Designing a minibinder against a DUF123 domain-containing protein

A loop tryptophan, next to a lysine and an arginine in the sequence, is the most distinctive residue of this site on the DUF123 domain-containing protein from Nisaea. The binder is a helical protein of 77 residues. All structures and binding effects here are computed, not measured, and may be mistaken.

Target sequence: MSGTALDGLAEAIRALVPECGDLHQSPESLRSDPGSYLLLLHLPAPLAATVRDRPADLPAGFYVYAGSARGPGGISARLGRHLRGDGKQRWHIDQVTARADQRAGFDFSEMTECDLIGRLTADGAFSPPVAGFGSSDCGTCKAHFLRYAPSSGS

Starting binder: MTKEEKFDLLMEKLKKYDFYDEIVGDPKFFNALRKLFYSDIESGIVKSVDDFFNDVVEAFASPDKMESFKDQLKKFQ

Structure prediction before any mutation:
Amino acid sequence: MSGTALDGLAEAIRALVPECGDLHQSPESLRSDPGSYLLLLHLPAPLAATVRDRPADLPAGFYVYAGSARGPGGISARLGRHLRGDGKQRWHIDQVTARADQRAGFDFSEMTECDLIGRLTADGAFSPPVAGFGSSDCGTCKAHFLRYAPSSGS
Amino acid sequence: MTKEEKFDLLMEKLKKYDFYDEIVGDPKFFNALRKLFYSDIESGIVKSVDDFFNDVVEAFASPDKMESFKDQLKKFQ
Repeated sequence: MSGTALDGLAEAIRALVPECGDLHQSPESLRSDPGSYLLLLHLPAPLAATVRDRPADLPAGFYVYAGSARGPGGISARLGRHLRGDGKQRWHIDQVTARADQRAGFDFSEMTECDLIGRLTADGAFSPPVAGFGSSDCGTCKAHFLRYAPSSGS
Repeated sequence: MTKEEKFDLLMEKLKKYDFYDEIVGDPKFFNALRKLFYSDIESGIVKSVDDFFNDVVEAFASPDKMESFKDQLKKFQ
């Protein structure tokens, strides 16, 4: 009866970002070129996260994070780390990935994380659950971490 | 390798990056970075110099990750 939690999210993303390639569910399929990525997450239970020493309550549900992979090891190093979900707590997003029961990702050569967020936020089903999460230098993006919450009526 | 030698290796690897001068020219940032590195090595959160090096490079390439990194550095200021 239940489909995978990420199928609907992935389909919604592909409709807004036709540049998506294959959806990666494990690090072994990732290339090591530079680029950017979308990290897809399902939280099975609410999470009380902390951002800038302030609480940030995240409901159970579906989330997407846009990240950059321009350092050594490229996409494989950055997105692969998130897909493993091995509990290392460095980035704010690590709080979420450690508690996710499903993780997957899309990688991109040419689009930036701001480009990706711009595409996704054109649809009202994607909105930032925490103001400023992951976007402090971007003049146009409010966050690089979005909740996917399609309403049954909207 | 002692933790001091590991930190020296870290800084040597970072020298080739444009942001190196921002690190060494900001004593508060530099001291906090060193303390965070020692703490992460000792606790096992970071498994090698390269592991922490990659974190530093990623933080300087991504403003949202720099924000996270700075939150952790504050604990050592």

The binder's fourth and fifth helices initially lie against that tryptophan, W91, and nearby target residues, including P72, R78, K88 and R90. Each step modifies the reference, meaning the best design so far, and is compared with it.

Step 1. A to E at position 61 moves predicted binding upward. This alanine in helix 4 has no steady contact with the target, whereas glutamate forms a salt bridge with target R78. The longer, negative side chain probably uses a charge that alanine cannot. This design becomes the reference.

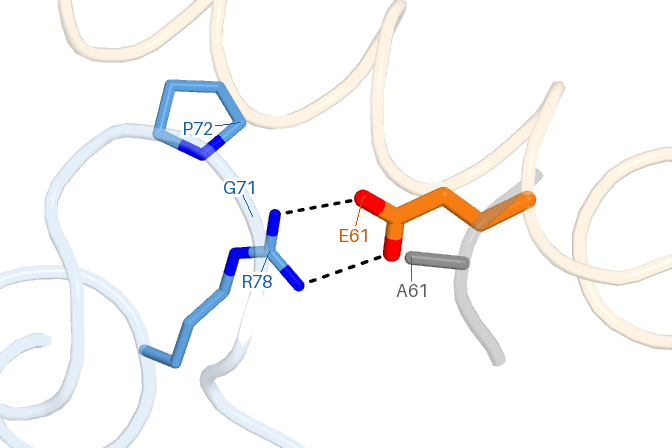
A to E at position 61 near target G71, P72 and R78, with the old side chain gray, the new one orange and target residues blue. Here and below, any dashes link polar atoms that lie close in one sampled model; the text counts only contacts that most of the models share.

Step 2. Swapping in E to Q at position 61 and K to I at position 65 leaves a weaker predicted binder. Q61 trades the R78 salt bridge for contact with target G71. I65, in helix 5, still meets target W91, but the pose shifts and binder F53 leaves target P72. Either substitution could be responsible.

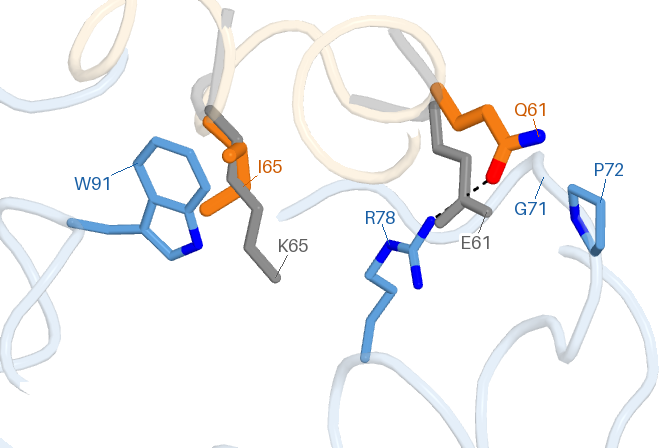
E to Q at position 61 and K to I at position 65 near target G71, P72, R78 and W91, with the old binder overlaid on the new pose.

Step 3. F to W at position 53, compared with the reference, produces looser predicted binding. Both rings rest on target P72, so the larger one finds no new partner. Elsewhere, binder D64 loses its salt bridge to target R52, and binder S68 its hydrogen bond to the target R90 backbone.

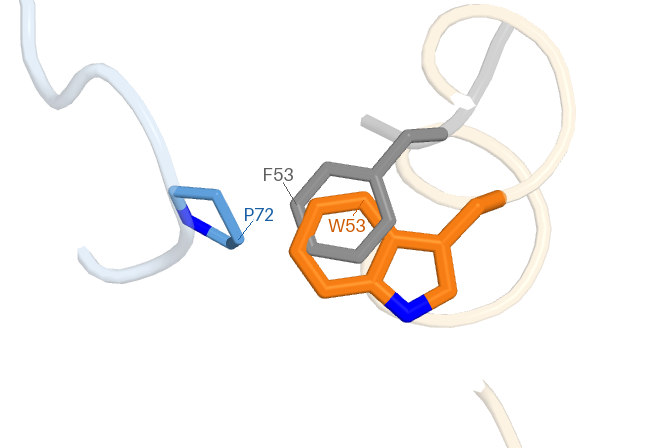
F to W at position 53 beside target P72.

Step 4. E to W at position 58 and D to F at position 64 make predicted binding weaker. W58 lies against target R78, H82 and W91, and F64 against target Y65, F133 and G134. The added packing apparently does not repay the salt bridges lost to target R78 and R52.

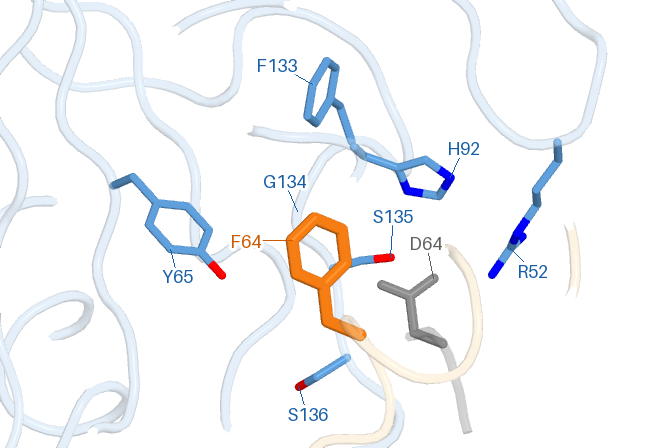
D to F at position 64 among target R52, Y65, H92 and F133 through S136.

Step 5. With D to T at position 51 and N to Y at position 54, predicted binding stays about level. T51 gives up the salt bridge to target K88, while Y54 extends its contact from target P72 to G73 and A77. A loss and a gain may cancel, and the reference stays.

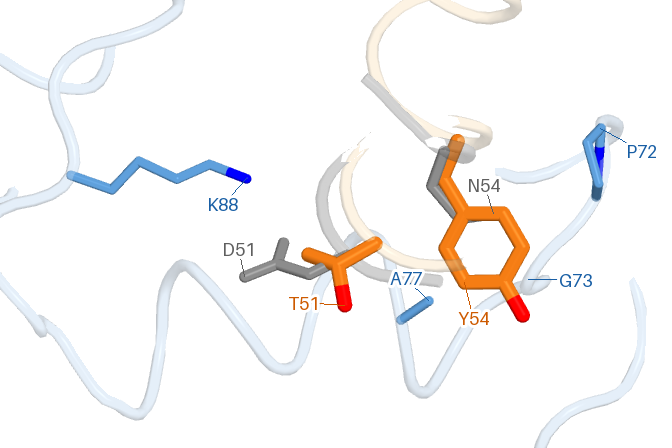
D to T at position 51 and N to Y at position 54 near target P72, G73, A77 and K88.

Step 6. Introducing D to P at position 40 and F to W at position 52 leaves a far weaker predicted binder, with no reliable placement on the target. In the reference, binder D40 pairs with target R90, which binder F52 only grazes. Proline removes the charge and may disrupt helix 3, though the bulkier tryptophan could also contribute.

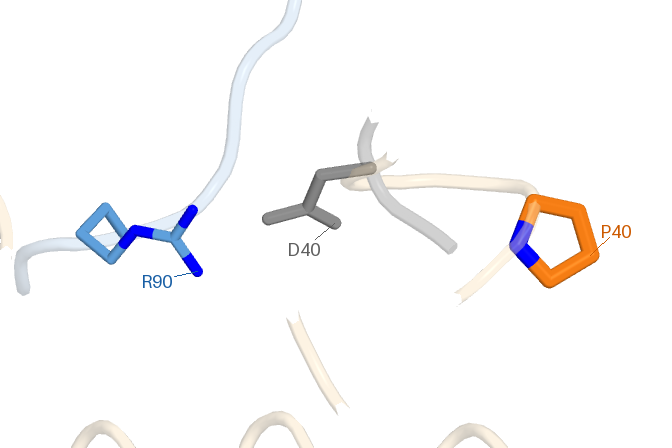
D to P at position 40 near target R90, with the variant overlaid on the earlier pose.

Step 7. E to D at position 67 produces roughly equivalent predicted binding. The shorter acid in helix 5 keeps the salt bridge to target R52, exchanging packing there for a hydrogen bond to target S135. Either length seems acceptable, and the reference keeps glutamate.

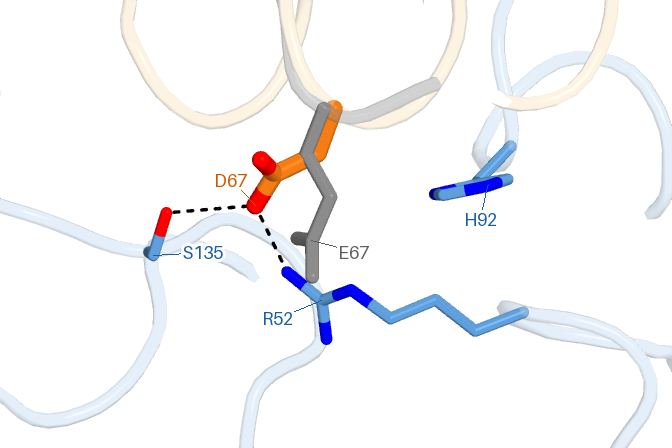
E to D at position 67 near target R52, H92 and S135, with the old binder overlaid on the new pose.

Step 8. V to I at position 46 makes little difference to predicted binding. Both versions of this loop residue merely brush target K88 and R90, so the extra carbon probably has little to engage. Valine stays.

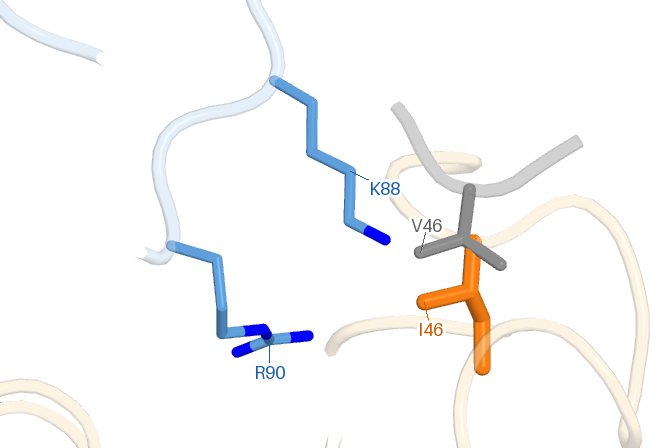
V to I at position 46 near target K88 and R90.

Step 9. K to F at position 65 and Q to F at position 72 send predicted binding sharply downward. F65 keeps contact with target W91 and adds target Y65. F72 still lies against target R90 but cannot make glutamine's hydrogen bonds to its side chain and backbone. Lost polarity at either position may be the cause.

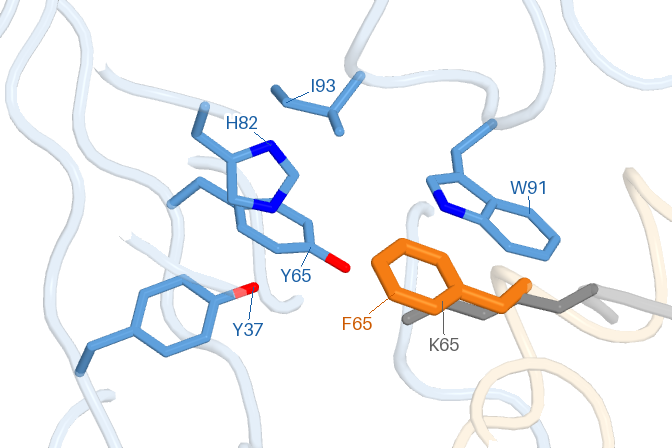
K to F at position 65 among target Y37, Y65, H82, W91 and I93.

Step 10. Swapping in E to Q at position 61, this time alone, leaves a weaker predicted binder. Glutamine is similar in size but neutral, and the R78 salt bridge gives way to glancing contact with target R70, G71 and R78. This suggests that the gain in step 1 comes from charge.

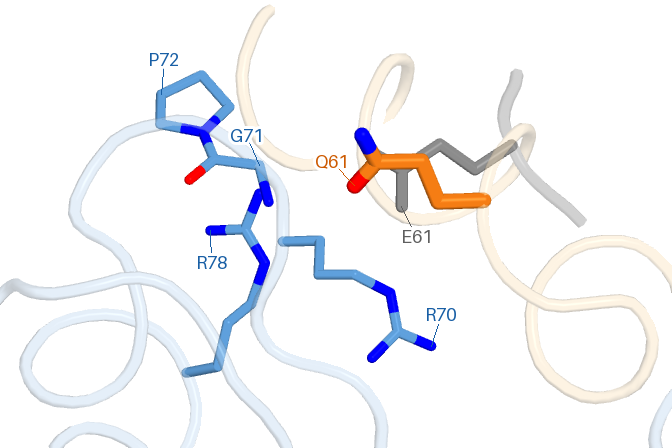
E to Q at position 61 near target R70, G71, P72 and R78.

Step 11. E to K at position 61 and D to E at position 64 produce much looser predicted binding. K61 loses target R78 and only skims target S136 and D137, while E64 leaves target R52 for H92, F133 and G134. Repulsion between lysine and R78 is plausible, but the substitutions are not separated.

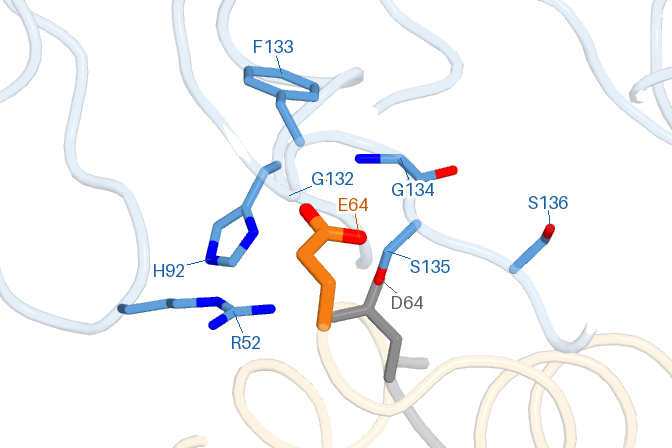
D to E at position 64 among target R52, H92 and G132 through S136.

Step 12. K to V at position 65 makes predicted binding far weaker. Valine still touches target W91, but the pose shifts, breaking the salt bridges from binder E61 and D64 to target R78 and R52. Lysine's long chain and charged tip may seat the helix in a way the hydrophobic replacements cannot.

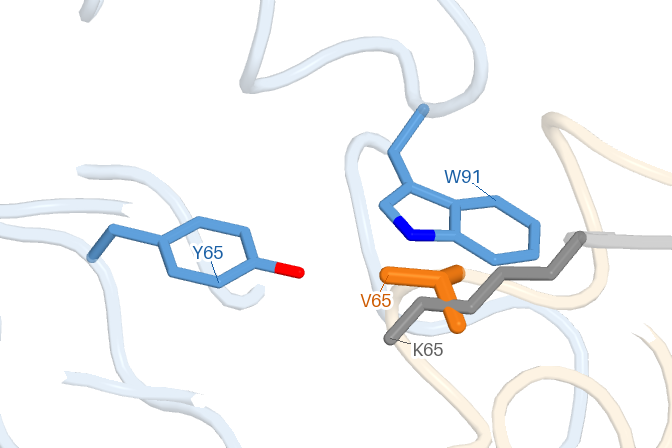
K to V at position 65 near target Y65 and W91.

Step 13. For D to E at position 51, the predicted direction of binding is upward. Both acids form a salt bridge with target K88, so the contacts alone do not explain the gain. Glutamate may reach more comfortably, and it generally suits a helix better. This design becomes the reference.

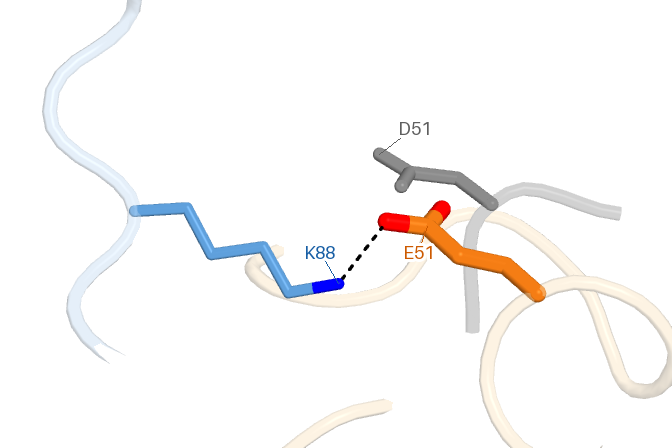
D to E at position 51 beside target K88.

Step 14. Introducing L to E at position 9 and F to W at position 53 leaves a stronger predicted binder. Position 9, in helix 1, has no steady target contact before or after, and W53 still rests on target P72. Binder I45 now meets target K88, and binder N54 hydrogen-bonds to target R78 and the P72 backbone. Since W53 alone fares worse on the earlier reference in step 3, neither substitution can take sole credit. Both are carried forward.

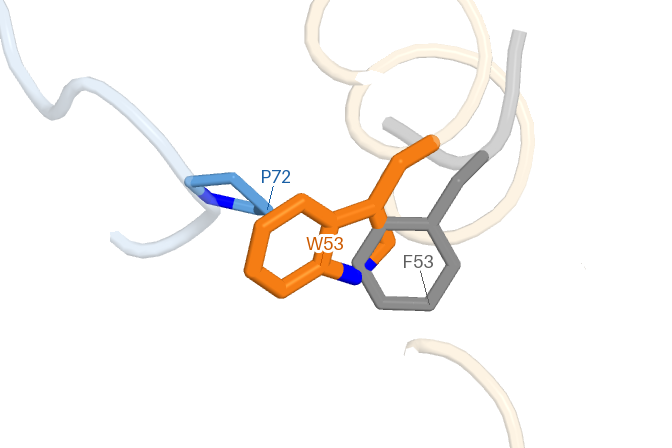
F to W at position 53 next to target P72.

Step 15. A to K at position 59 and D to P at position 64 produce much looser predicted binding, and no dependable pose emerges. In the reference, A59 sits against target W91, while D64 engages target R52, H92 and G134. Lysine may crowd the tryptophan, and proline cannot supply aspartate's polar contacts.

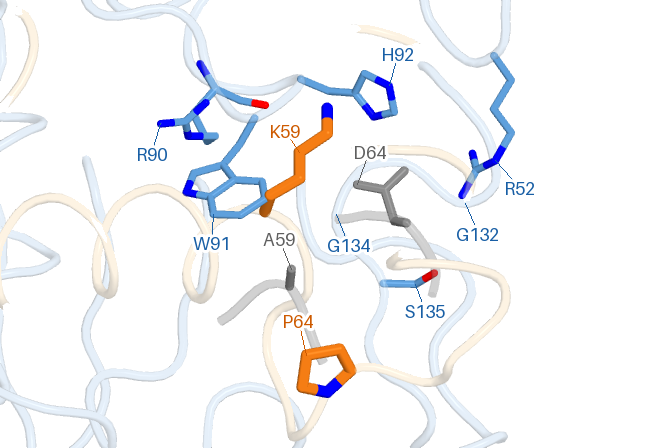
A to K at position 59 and D to P at position 64 near target R52, R90, W91, H92 and G134, with the variant overlaid on the earlier pose.

Step 16. A to E at position 59 makes predicted binding far weaker, again leaving the placement uncertain. Long side chains of either charge now accompany a large loss, which suggests that the space against target W91 suits a small, nonpolar residue.

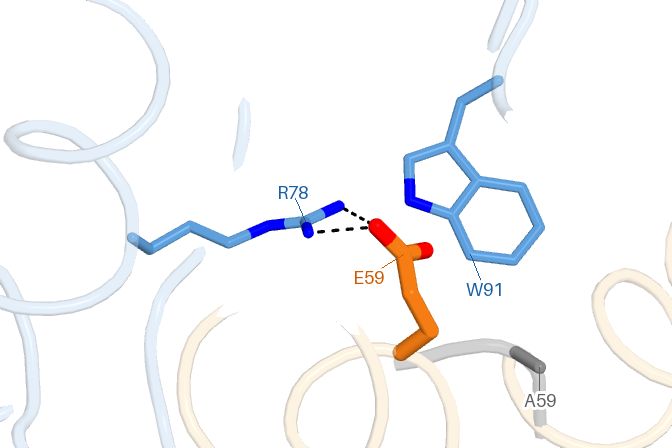
A to E at position 59 near target R78 and W91.

Step 17. D to N at position 55 sends predicted binding steeply downward, with no trustworthy pose. The aspartate pairs with target K88 and R90 and lies against R90 and W91. Asparagine is nearly the same shape, so the missing charge is the likely cause.

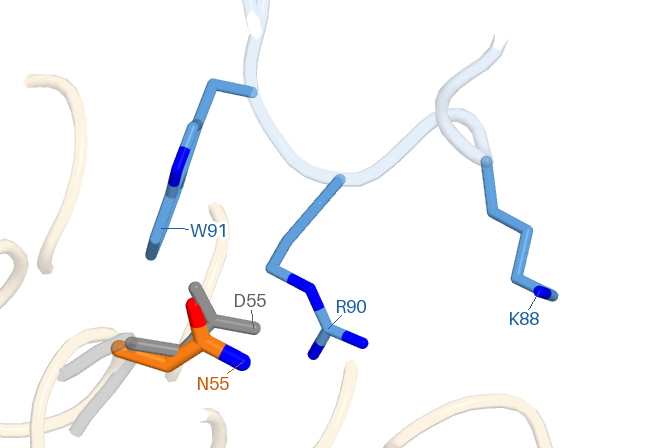
D to N at position 55 near target K88, R90 and W91.

Step 18. Swapping in V to Y at position 57 leaves a weaker predicted binder. Tyrosine spreads from target P72 onto R70 and G71, but binder S62 loses its hydrogen bond to the target S135 backbone. The ring may disturb the neighbouring fit.

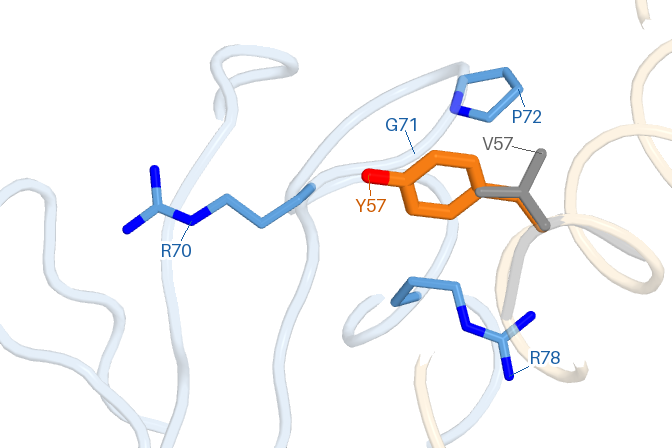
V to Y at position 57 near target R70, G71, P72 and R78.

The best design overall comes from step 14 and carries E9, E51, W53 and E61. Its modelled interface is confident, and it is predicted to bind far better than the start.

Final binder: MTKEEKFDELMEKLKKYDFYDEIVGDPKFFNALRKLFYSDIESGIVKSVDEFWNDVVEAFESPDKMESFKDQLKKFQ

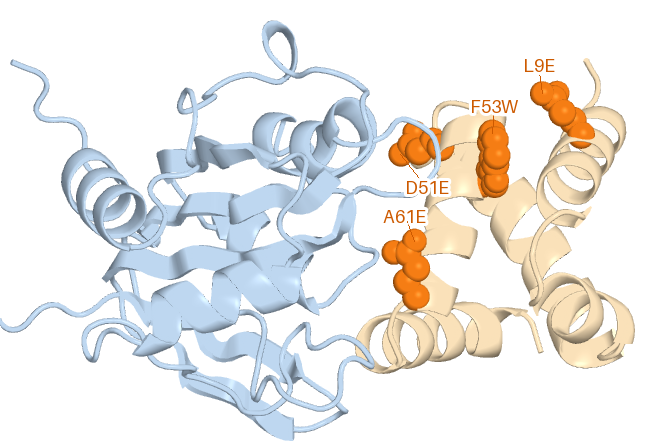
The final complex, with the target pale blue, the binder pale orange and side chains that differ from the start as orange spheres.

The predictions favor a binder that answers this target's positive charges with acids. The clearest cases are binder D55 facing target K88 and R90, E61 facing R78, and E51 facing K88. Binder D40, E58 and D64 also form salt bridges, although they are only changed alongside other positions. Position 67 accepts either acid opposite target R52.

Around target W91, the predictions favor a small alanine at binder position 59 and lysine at 65, with polar Q72 bonding to neighbouring target R90. Against target P72, they favor compact valine at binder position 57 and an aromatic ring at 53, whose preferred size depends on the rest of the design. They argue against neutralizing positions 55 or 61, placing a long, charged side chain at 59, making 65 hydrophobic, and trading polar contacts for aromatic bulk.